The surface this binder covers lies at the end of the target's last helix, where greasy side chains sit among basic ones and a loop from near the start of the chain packs close by. The target is an ECF sigma factor from Myoviridae sp. ctzS633, and the binder is an antibody Fv, a heavy-chain and a light-chain variable domain. Everything that follows is computed, structures and outcomes alike, from a model's own estimate of the interface; nothing here is measured.

Target sequence: MNIRTDFTAPEVEYFREQCNFTRQQRAIFDLRVSDHSIIEVCDLLHISEATVGREIQKIKHKIVRVL

Starting binder sequence: VH: QVQLVQSGAEVKKPGSSVKVSCKASGGSISRLVIGWVRQAPGQGLEWVGSVLSLFDMINYARKFQGRVTITADKSSNIAYMELTSLRFEDTAVYYCARLRVKKGPDDSEGDALWLDVWGQGTTVTVSS VL: QSALTQPPSASGSPGQSVTISCTGTYNDVENLKYVSWYQQHAGKVPKLMIFEDSKRASGVPDRFSGSKSGNTASLTVSGLQAEDEADYYCSSYDSDPYYLVFGGGTKLTVL

The predicted pose of the binder on its target:
């Protein structure tokens, strides 16, 4: 599931306000909704692909809880 | 506000397949966790599986693994449950329902889950 | 695959209180997770009554109450009325939060 293309602008704002993302999760979320690839996220934030993958799963669960 | 309306009753022969539909209104199907529950005549409720198409999150009860496919189509706003290789014991009413998931008030107990909006049910009869 | 045990039947007279239990029987779970309760009249679709152990769904009278202690959840129907005659199911999840388990159901008879 690709976070970057599936949300409307109002939904993106809603998730930012309601999901209680950590600082790292917020940074990952913001880059992904701005159409950055996983590799670009890794490069820009200086974190591993494994870390990005784990944090994206946590982001997804936080989103499910506010649907 | 969210409503779920299911397809009509089906009579099927053993070995065939059935595909039950569940049309959502009042919300996009891609934003709903749709669960499927069945109830054989005179029996209790039995979990079949669920889908959240937003993240391609699909789960099947072990009993149905290999015979069930659960999908959702955003463009029509319909979720589907297909059960193959039908047997007489698959005769049941099949329900779709919205599964709510929320962080529970006590962090140590995880999430709370419940089915708040139910479809009207689809009777599937497997008969020769 | 039900990990939740309910008594098969319960009964009470109008005006009395009846409690239906729901006990986790799954070996791998020390504590029962959050429970929801459903009412089903004969030939009808199930209706959510209680969620998060004790919260009433919209439109459910306050004579329906839920509680949980240890590995047992309870649904109490006070001021019993004839229309309360129905099947009652508890539900929770095991280790996968998108996967529900149901109790076997309790047929409540109003005498």
């Amino acid at each position: 599931m690709n976070i970057r293309t599936d949300f409307t602008a109002p939904e993106v704002e809603y998730f930012r306000e309601q999901c209680n993302f950590t600082r790292q999760q917020r940074a990952i979320f913001d880059l992904r909704v701005s159409d950055h690839s996983i590799i670009e996220v890794c490069d820009l934030l200086h974190i591993s692909e494994a870390t990005v993958g784990r944090e994206i799963q946590k982001i997804k669960h936080k989103i499910v809880r506010v649907l | 506000q969210v409503q779920l309306v299911q397809s009509g009753a089906e009579v099927k022969k053993p070995g065939s397949s059935v595909k039950v539909s569940c049309k959502a209104s009042g919300g996009s199907i891609s934003r709903l966790v749709i669960g499927w529950v069945r109830q054989a005549p005179g029996q209790g409720l039995e979990w079949v599986g669920s889908v959240l198409s937003l993240f391609d999150m699909i789960n099947y009860a072990r009993k149905f693994q290999g015979r069930v496919t659960i999908t959702a189509d955003k463009s029509s706003n319909i979720a589907y449950m297909e059960l193959t290789s039908l047997r007489f014991e698959d005769t049941a009413v099949y329900y779709c329902a919205r599964l709510r998931v929320k962080k529970g008030p006590d962090d140590s107990e995880g999430d709370a889950l419940w089915l708040d909006v139910w479809g009207q049910g689809t009777t599937v009869t497997v008969s020769s | 695959q039900s990990a939740l045990t309910q008594p098969p039947s319960a009964s009470g007279s109008p005006g009395q209180s009846v409690t239906i239990s729901c006990t986790g029987t799954y070996n791998d779970v020390e504590n029962l997770k959050y429970v929801s309760w459903y009412q089903q009249h004969a030939g009808k679709v199930p209706k959510l009554m209680i969620f998060e152990d004790s919260k009433r769904a919209s439109g459910v009278p306050d004579r329906f109450s839920g509680s949980k202690s240890g590995n047992t959840a309870s649904l109490t129907v006070s001021g019993l009325q004839a229309e309360d005659e129905a099947d009652y199911y508890c539900s929770s999840y095991d280790s996968d939060p998108y996967y529900l388990v149901f109790g076997g159901g309790t047929k409540l008879t109003v005498l």

Residues are numbered sequentially along each chain shown. In the starting pose, heavy-chain CDR-H2 supplies most of the greasy contact: L52 rests on the target's L67, L54 on its F7, F55 on its M1, F7, K60, I63 and V64, and M57 on its K60. Charged residues work at the edges. Heavy-chain R31, in CDR-H1, pairs with the target's E11 and hydrogen-bonds to the backbone of its D6, while D111, in CDR-H3, pairs with the target's R65. Heavy-chain V101 and K103 touch the target's V64 and R65, respectively. The light-chain contributes Y98, against the target's H61 and V64. This starting design is the first template, and each candidate is compared with the template of its moment.

The first candidate carries heavy-chain M57→F. The methionine sits in CDR-H2 and lies against the target's K60 alone. Once M57→F is introduced, the predicted interaction between this binder and the target strengthens, and the mutation enters the template. The phenylalanine still covers K60 and now also reaches the target's H61 and V64. A likely reason is that a broad aromatic ring suits this mix of a lysine's alkyl chain, a histidine ring and a valine.

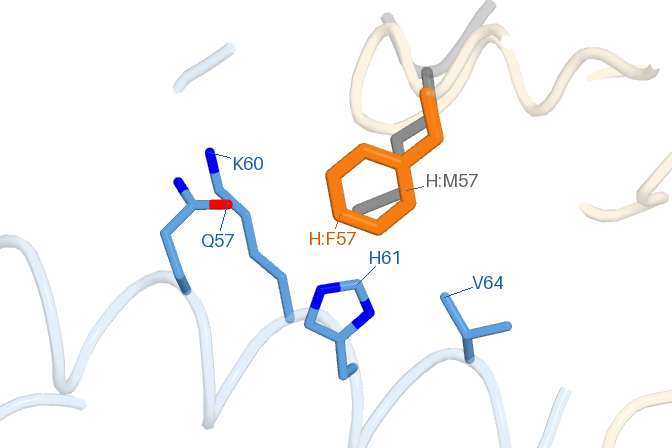
Heavy-chain M57→F, with the old side chain in gray, the new one in orange and the target's Q57, K60, H61 and V64 in blue. Dashes in these pictures mark polar contacts in a single prediction; the description keeps to bonds found in a majority of the models.

The next candidate carries heavy-chain R31→M. In the template, this CDR-H1 arginine forms a salt bridge with the target's E11 and a hydrogen bond to the backbone of its D6. With R31→M, this binder is predicted to grip the target far worse, and the template stands. The model no longer settles on a reliable pose, so there are no new contacts to read. Methionine is similar in length but has no charge, so it cannot replace the arginine's salt bridge, which probably accounts for much of the loss.

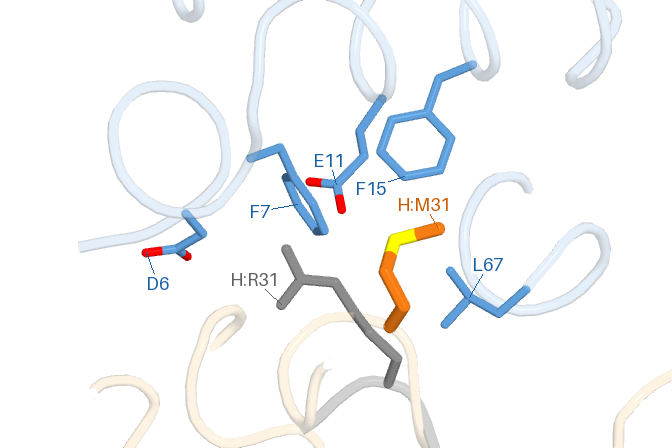
Heavy-chain R31→M, with the target's D6, F7, E11, F15 and L67.

Attention moves to CDR-H3 with heavy-chain D111→W. The aspartate forms a salt bridge with the target's R65. With D111→W in place, the target is engaged far worse than by the template, according to the model, and the mutation is dropped. Binding is no longer placed with any confidence. Tryptophan gives up the negative charge and adds a great deal of bulk; the size may be the harder part to accommodate, though this candidate alone cannot separate the two.

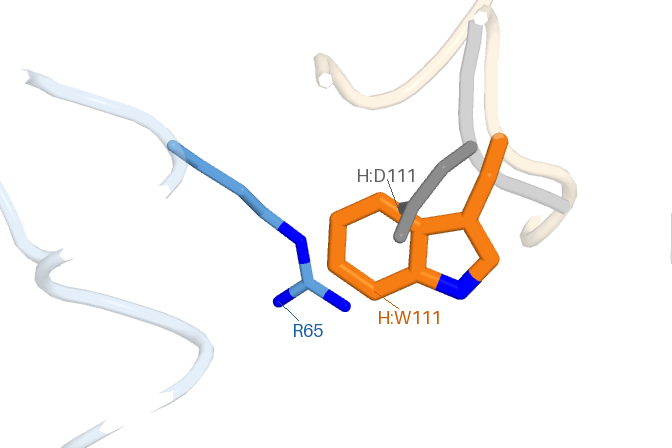
Heavy-chain D111→W, laid onto the template's pose, with the target's R65.

Another candidate changes CDR-H2 through heavy-chain L54→R. In the template, the leucine rests on the target's D6 and F7. Status of L54→R: predicted affinity falls far below that of the template, which remains as it was. The predicted complex loses its definition. An arginine might have been expected to welcome the acidic D6, but it also puts a charge where a greasy side chain had covered F7, and that cost plausibly dominates.

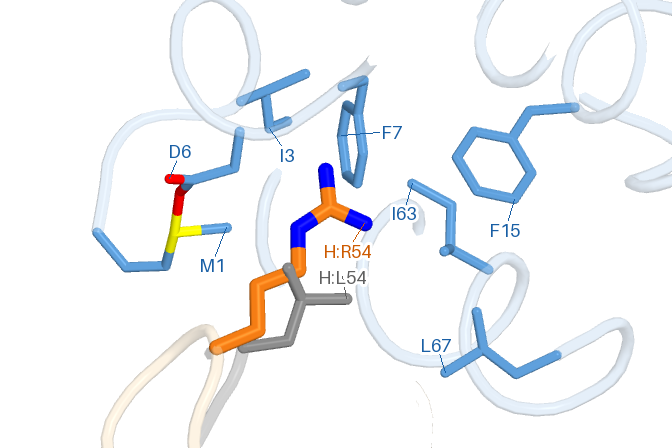
Heavy-chain L54→R, laid onto the template's pose, with the target's M1, I3, D6, F7, F15, I63 and L67.

Heavy-chain F57→L returns to the position already altered once. The phenylalanine now in the template covers the target's K60, H61 and V64. The F57→L variant's predicted affinity for the target decreases greatly, and phenylalanine is kept. No dependable arrangement emerges with leucine. Leucine is greasy but smaller and lacks the ring, which fits the idea that an aromatic side chain is favored here. Even so, the contacts do not explain why the drop is so steep, given that methionine served in the starting design.

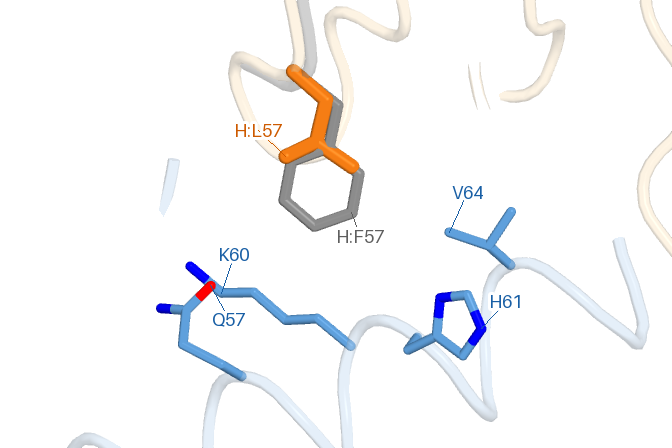
Heavy-chain F57→L, with the target's Q57, K60, H61 and V64.

At the same position, heavy-chain F57→R exchanges the ring for a long, positively charged chain. The residue being replaced has the same three neighbors on the target: K60, H61 and V64. F57→R against the target: strongly unfavorable by prediction, and the template is unchanged. The model cannot place this variant with confidence either. Arginine loses the greasy ring and brings a positive charge toward the target's K60, so repulsion between like charges is a reasonable part of the explanation.

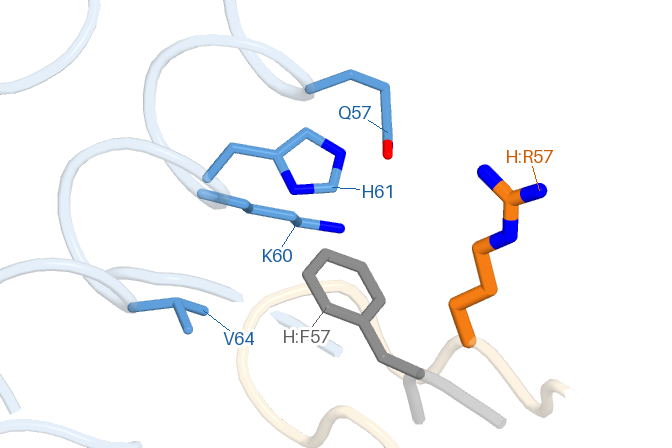
Heavy-chain F57→R, laid onto the template's pose, with the target's Q57, K60, H61 and V64.

Heavy-chain L52→S tests another CDR-H2 residue. In the template, this leucine lies against the target's V64 and L67, the latter being the last residue of the target chain shown. Once L52→S is introduced, the predicted interaction between this binder and the target weakens severely, and leucine stays. The modelled interface becomes too uncertain to interpret. Serine is small and polar, so it probably leaves the two greasy target residues without a partner.

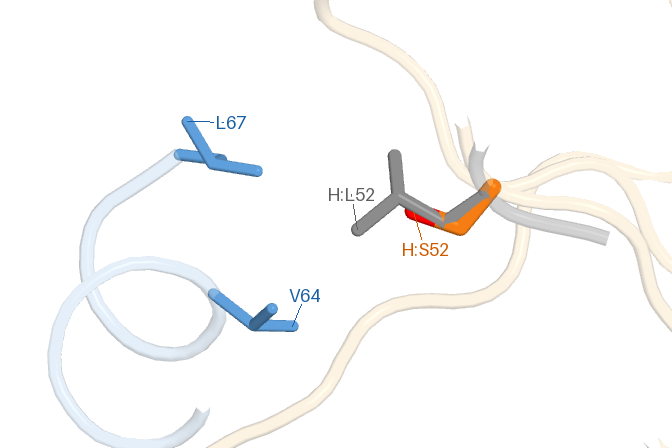
Heavy-chain L52→S, laid onto the template's pose, with the target's V64 and L67.

The opposite change in size comes with heavy-chain L52→W. The leucine's partners are again the target's V64 and L67. With L52→W, this binder is predicted to grip the target much worse, so the template still carries leucine. Once more, no trustworthy placement results. Tryptophan is greasy enough for this neighborhood but far larger than leucine, and it is likely that the space cannot take it. Taken with serine, this suggests that both character and size matter at the position.

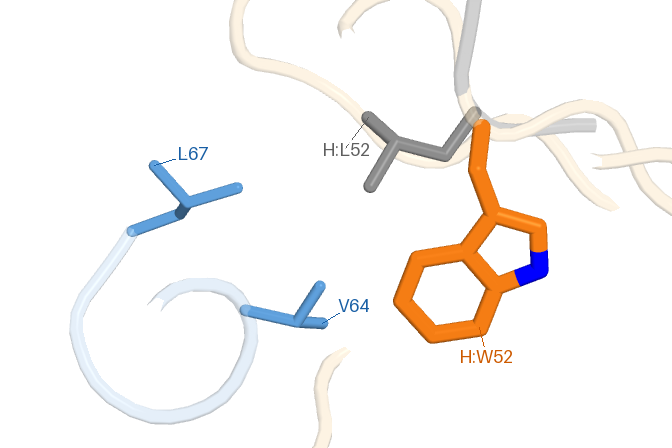
Heavy-chain L52→W, laid onto the template's pose, with the target's V64 and L67.

Heavy-chain K102→R concerns a CDR-H3 residue that has no steady contact with the target in the template. With K102→R in place, the target is engaged better than by the template, the model predicts, and arginine is carried forward. Its side chain hydrogen-bonds to the backbone of the target's R65 and L67 and also lies against R65. Both lysine and arginine are positively charged, so charge alone does not explain the gain. Arginine's larger hydrogen-bonding group probably does, and it appears to outweigh the closeness of another arginine.

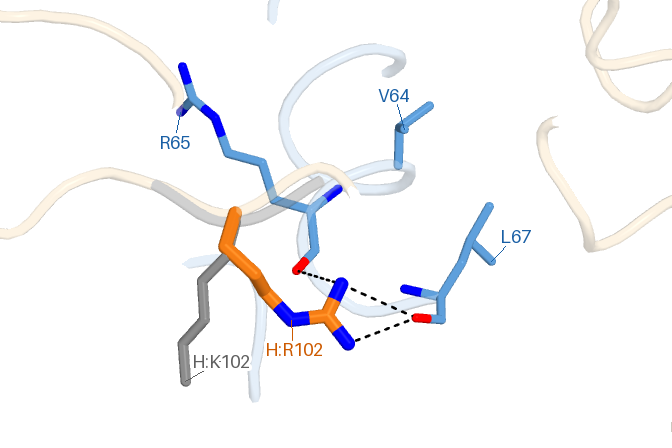
Heavy-chain K102→R, with the target's V64, R65 and L67.

Heavy-chain D111→E lengthens the acidic side chain in CDR-H3 by one carbon. The aspartate holds its salt bridge with the target's R65. Status of D111→E: predicted affinity is retained from the template, which keeps aspartate because there is no clear gain. Glutamate preserves the salt bridge and adds some packing against the same R65. The charge is the same and the size nearly so, which fits an outcome that hardly moves.

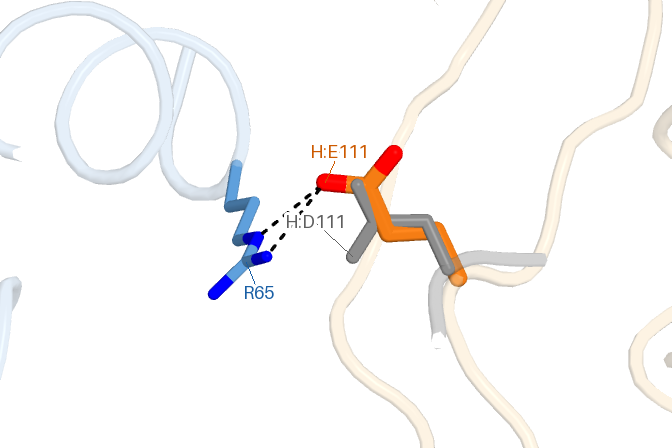
Heavy-chain D111→E, with the target's R65.

In CDR-H2, heavy-chain F55→M alters the residue with the widest reach in the interface. The phenylalanine touches the target's M1, F7, K60, I63 and V64. The F55→M variant's predicted affinity for the target decreases sharply, and the mutation is not adopted. The model offers no pose firm enough to show what methionine touches. Methionine remains greasy but is slender and flexible, so the loss of the flat, rigid ring is the likeliest cause.

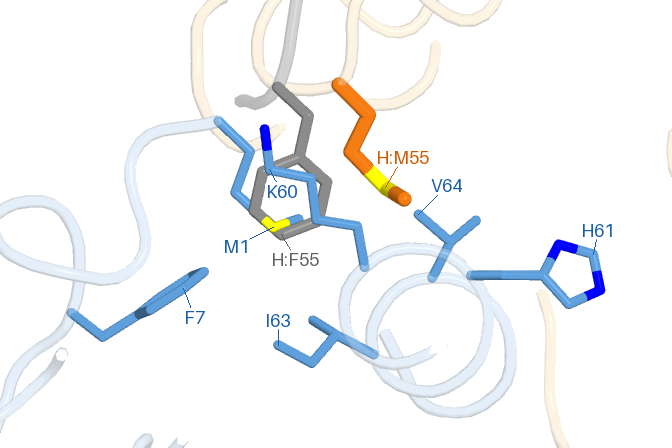
Heavy-chain F55→M, with the target's M1, F7, K60, H61, I63 and V64.

Heavy-chain D111→L removes the acid altogether. As before, the aspartate's partner is the target's R65, through a salt bridge. D111→L against the target: no real effect, by prediction, and the template remains in place. Leucine cannot form the salt bridge, but it packs against R65 instead. Contact with the arginine's alkyl portion may make up for the lost charge pairing, so the salt bridge looks useful without being indispensable.

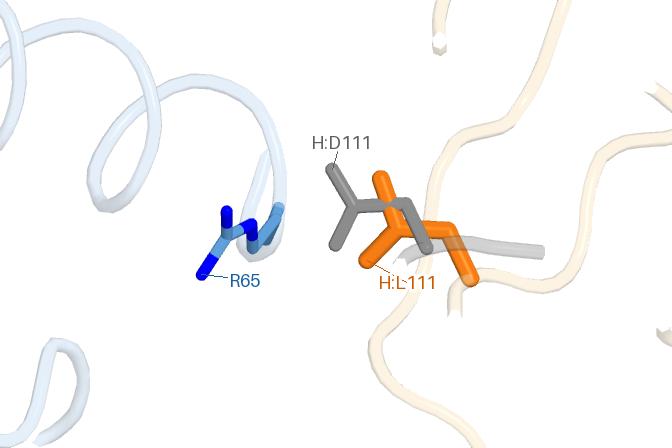
Heavy-chain D111→L, with the target's R65.

Heavy-chain R31→W brings a large aromatic residue to CDR-H1. The arginine makes its salt bridge with the target's E11 and its hydrogen bond to the backbone of D6. Once R31→W is introduced, the predicted interaction between this binder and the target weakens, and arginine is retained. The tryptophan gathers broad contacts with the target's F7, E11, F15 and L67, and heavy-chain L54 gains L67, while heavy-chain R102 no longer packs on R65. More surface is touched, yet the result is poorer, probably because the ring cannot replace the charge pairing with E11.

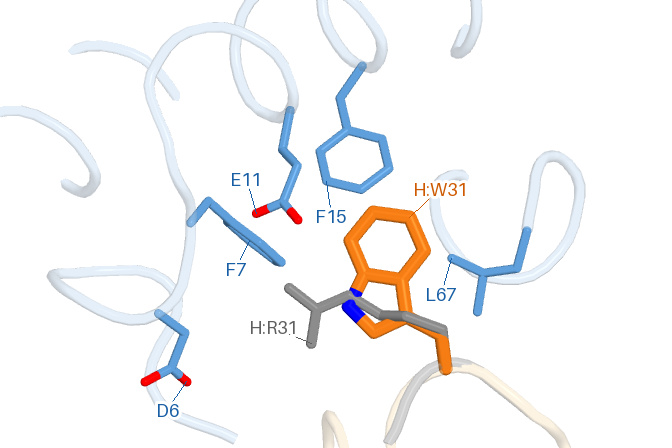
Heavy-chain R31→W, with the target's D6, F7, E11, F15 and L67.

On the light-chain, P97→E changes a CDR-L3 residue that rests on the target's H61. With P97→E, this binder is predicted to grip the target about the same, and the template keeps proline. The glutamate makes only slight contact with H61. Since the weakened contact costs nothing noticeable, this spot probably contributes little, and the added negative charge brings no evident benefit.

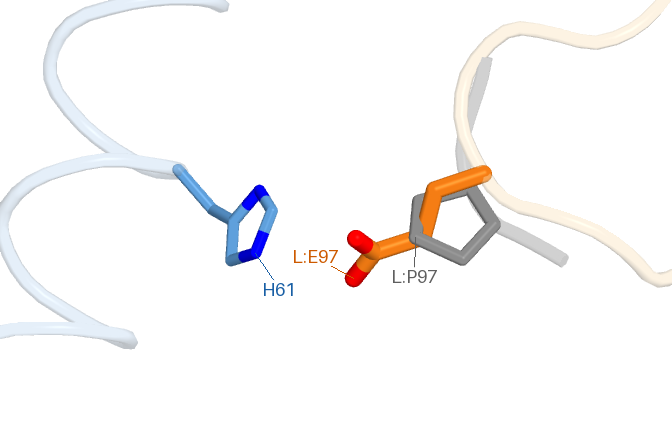
Light-chain P97→E, with the target's H61.

Light-chain Y93→A trims another CDR-L3 residue, a tyrosine with no steady contact with the target. With Y93→A in place, the target is engaged better than by the template, the model predicts, and alanine joins the template. The alanine makes no steady contact either, and the packing of heavy-chain R102 on the target's R65 is lost. The contacts therefore do not explain the improvement. An indirect effect within the binder is possible, but nothing here shows one.

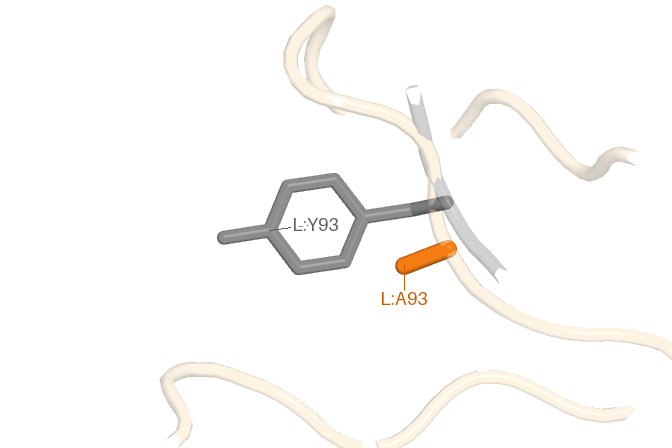
Light-chain Y93→A, with no target residue close enough to be drawn.

Heavy-chain D111→G strips the CDR-H3 position of its side chain. The aspartate still forms its salt bridge with the target's R65. Status of D111→G: predicted affinity is diminished versus the template, which keeps aspartate. Glycine makes no steady contact with the target. Leucine and glutamate each kept a hold on R65 and held level, so the likely fault is the absence of any side chain to meet that arginine.

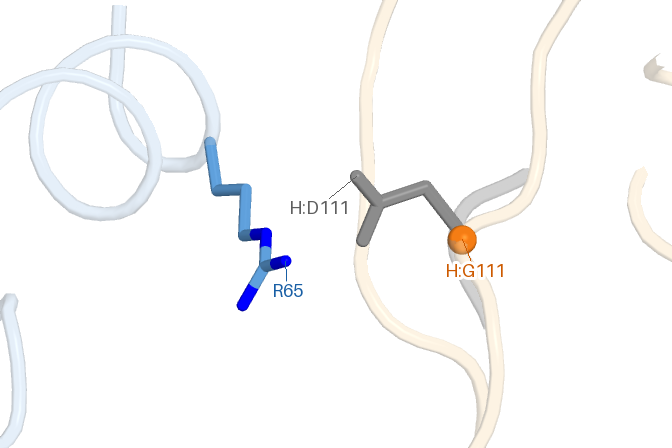
Heavy-chain D111→G, with the target's R65.

The overall best design is thus the starting binder with heavy-chain M57→F/K102→R and light-chain Y93→A, predicted to bind far better than the start.

Final binder sequence: VH: QVQLVQSGAEVKKPGSSVKVSCKASGGSISRLVIGWVRQAPGQGLEWVGSVLSLFDFINYARKFQGRVTITADKSSNIAYMELTSLRFEDTAVYYCARLRVRKGPDDSEGDALWLDVWGQGTTVTVSS VL: QSALTQPPSASGSPGQSVTISCTGTYNDVENLKYVSWYQQHAGKVPKLMIFEDSKRASGVPDRFSGSKSGNTASLTVSGLQAEDEADYYCSSADSDPYYLVFGGGTKLTVL

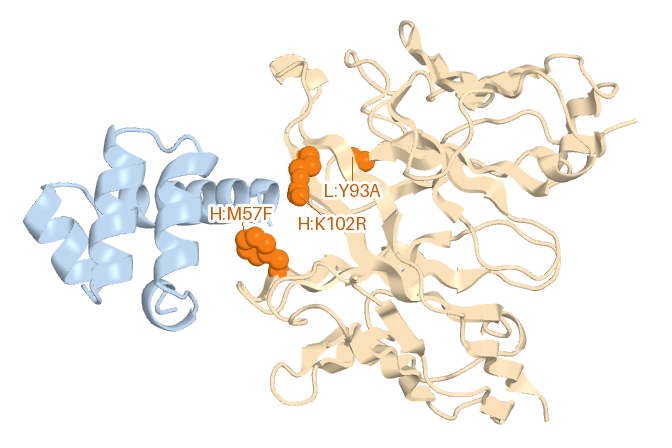
The whole final complex, with the target in pale blue, the binder in pale orange and the side chains that differ from the start as orange spheres.

What the predictions favor is a greasy center with well-placed charges around it. Heavy-chain CDR-H2 carries that center. Position 55 calls for phenylalanine over the target's F7, K60, I63 and V64, and methionine is a poor stand-in. Position 57 also favors phenylalanine, over K60, H61 and V64; methionine is workable but weaker, while leucine and arginine fare badly. Position 52 needs a greasy side chain of about leucine's size against V64 and L67, neither as small and polar as serine nor as bulky as tryptophan. At 54, leucine suits the surface by D6 and F7, and arginine does not.

Around this center, heavy-chain position 31 wants arginine for the target's E11 and the backbone of D6; neither a greasy chain nor a broad ring replaces it. Arginine at 102 is favored for its hydrogen bonds to the backbone of R65 and L67. Position 111 is more forgiving: aspartate, glutamate and leucine are predicted to serve about equally beside R65, whereas glycine offers too little and tryptophan appears to be too much.

The light-chain plays a smaller part, chiefly through Y98 against H61 and V64, a contact that no candidate tests. Position 97 tolerates change, and alanine at 93 is favored for reasons the contacts leave open. Above all, the predictions advise against putting positive charge beside K60, polar or charged groups over the greasy patch, or oversized rings where leucine already fits.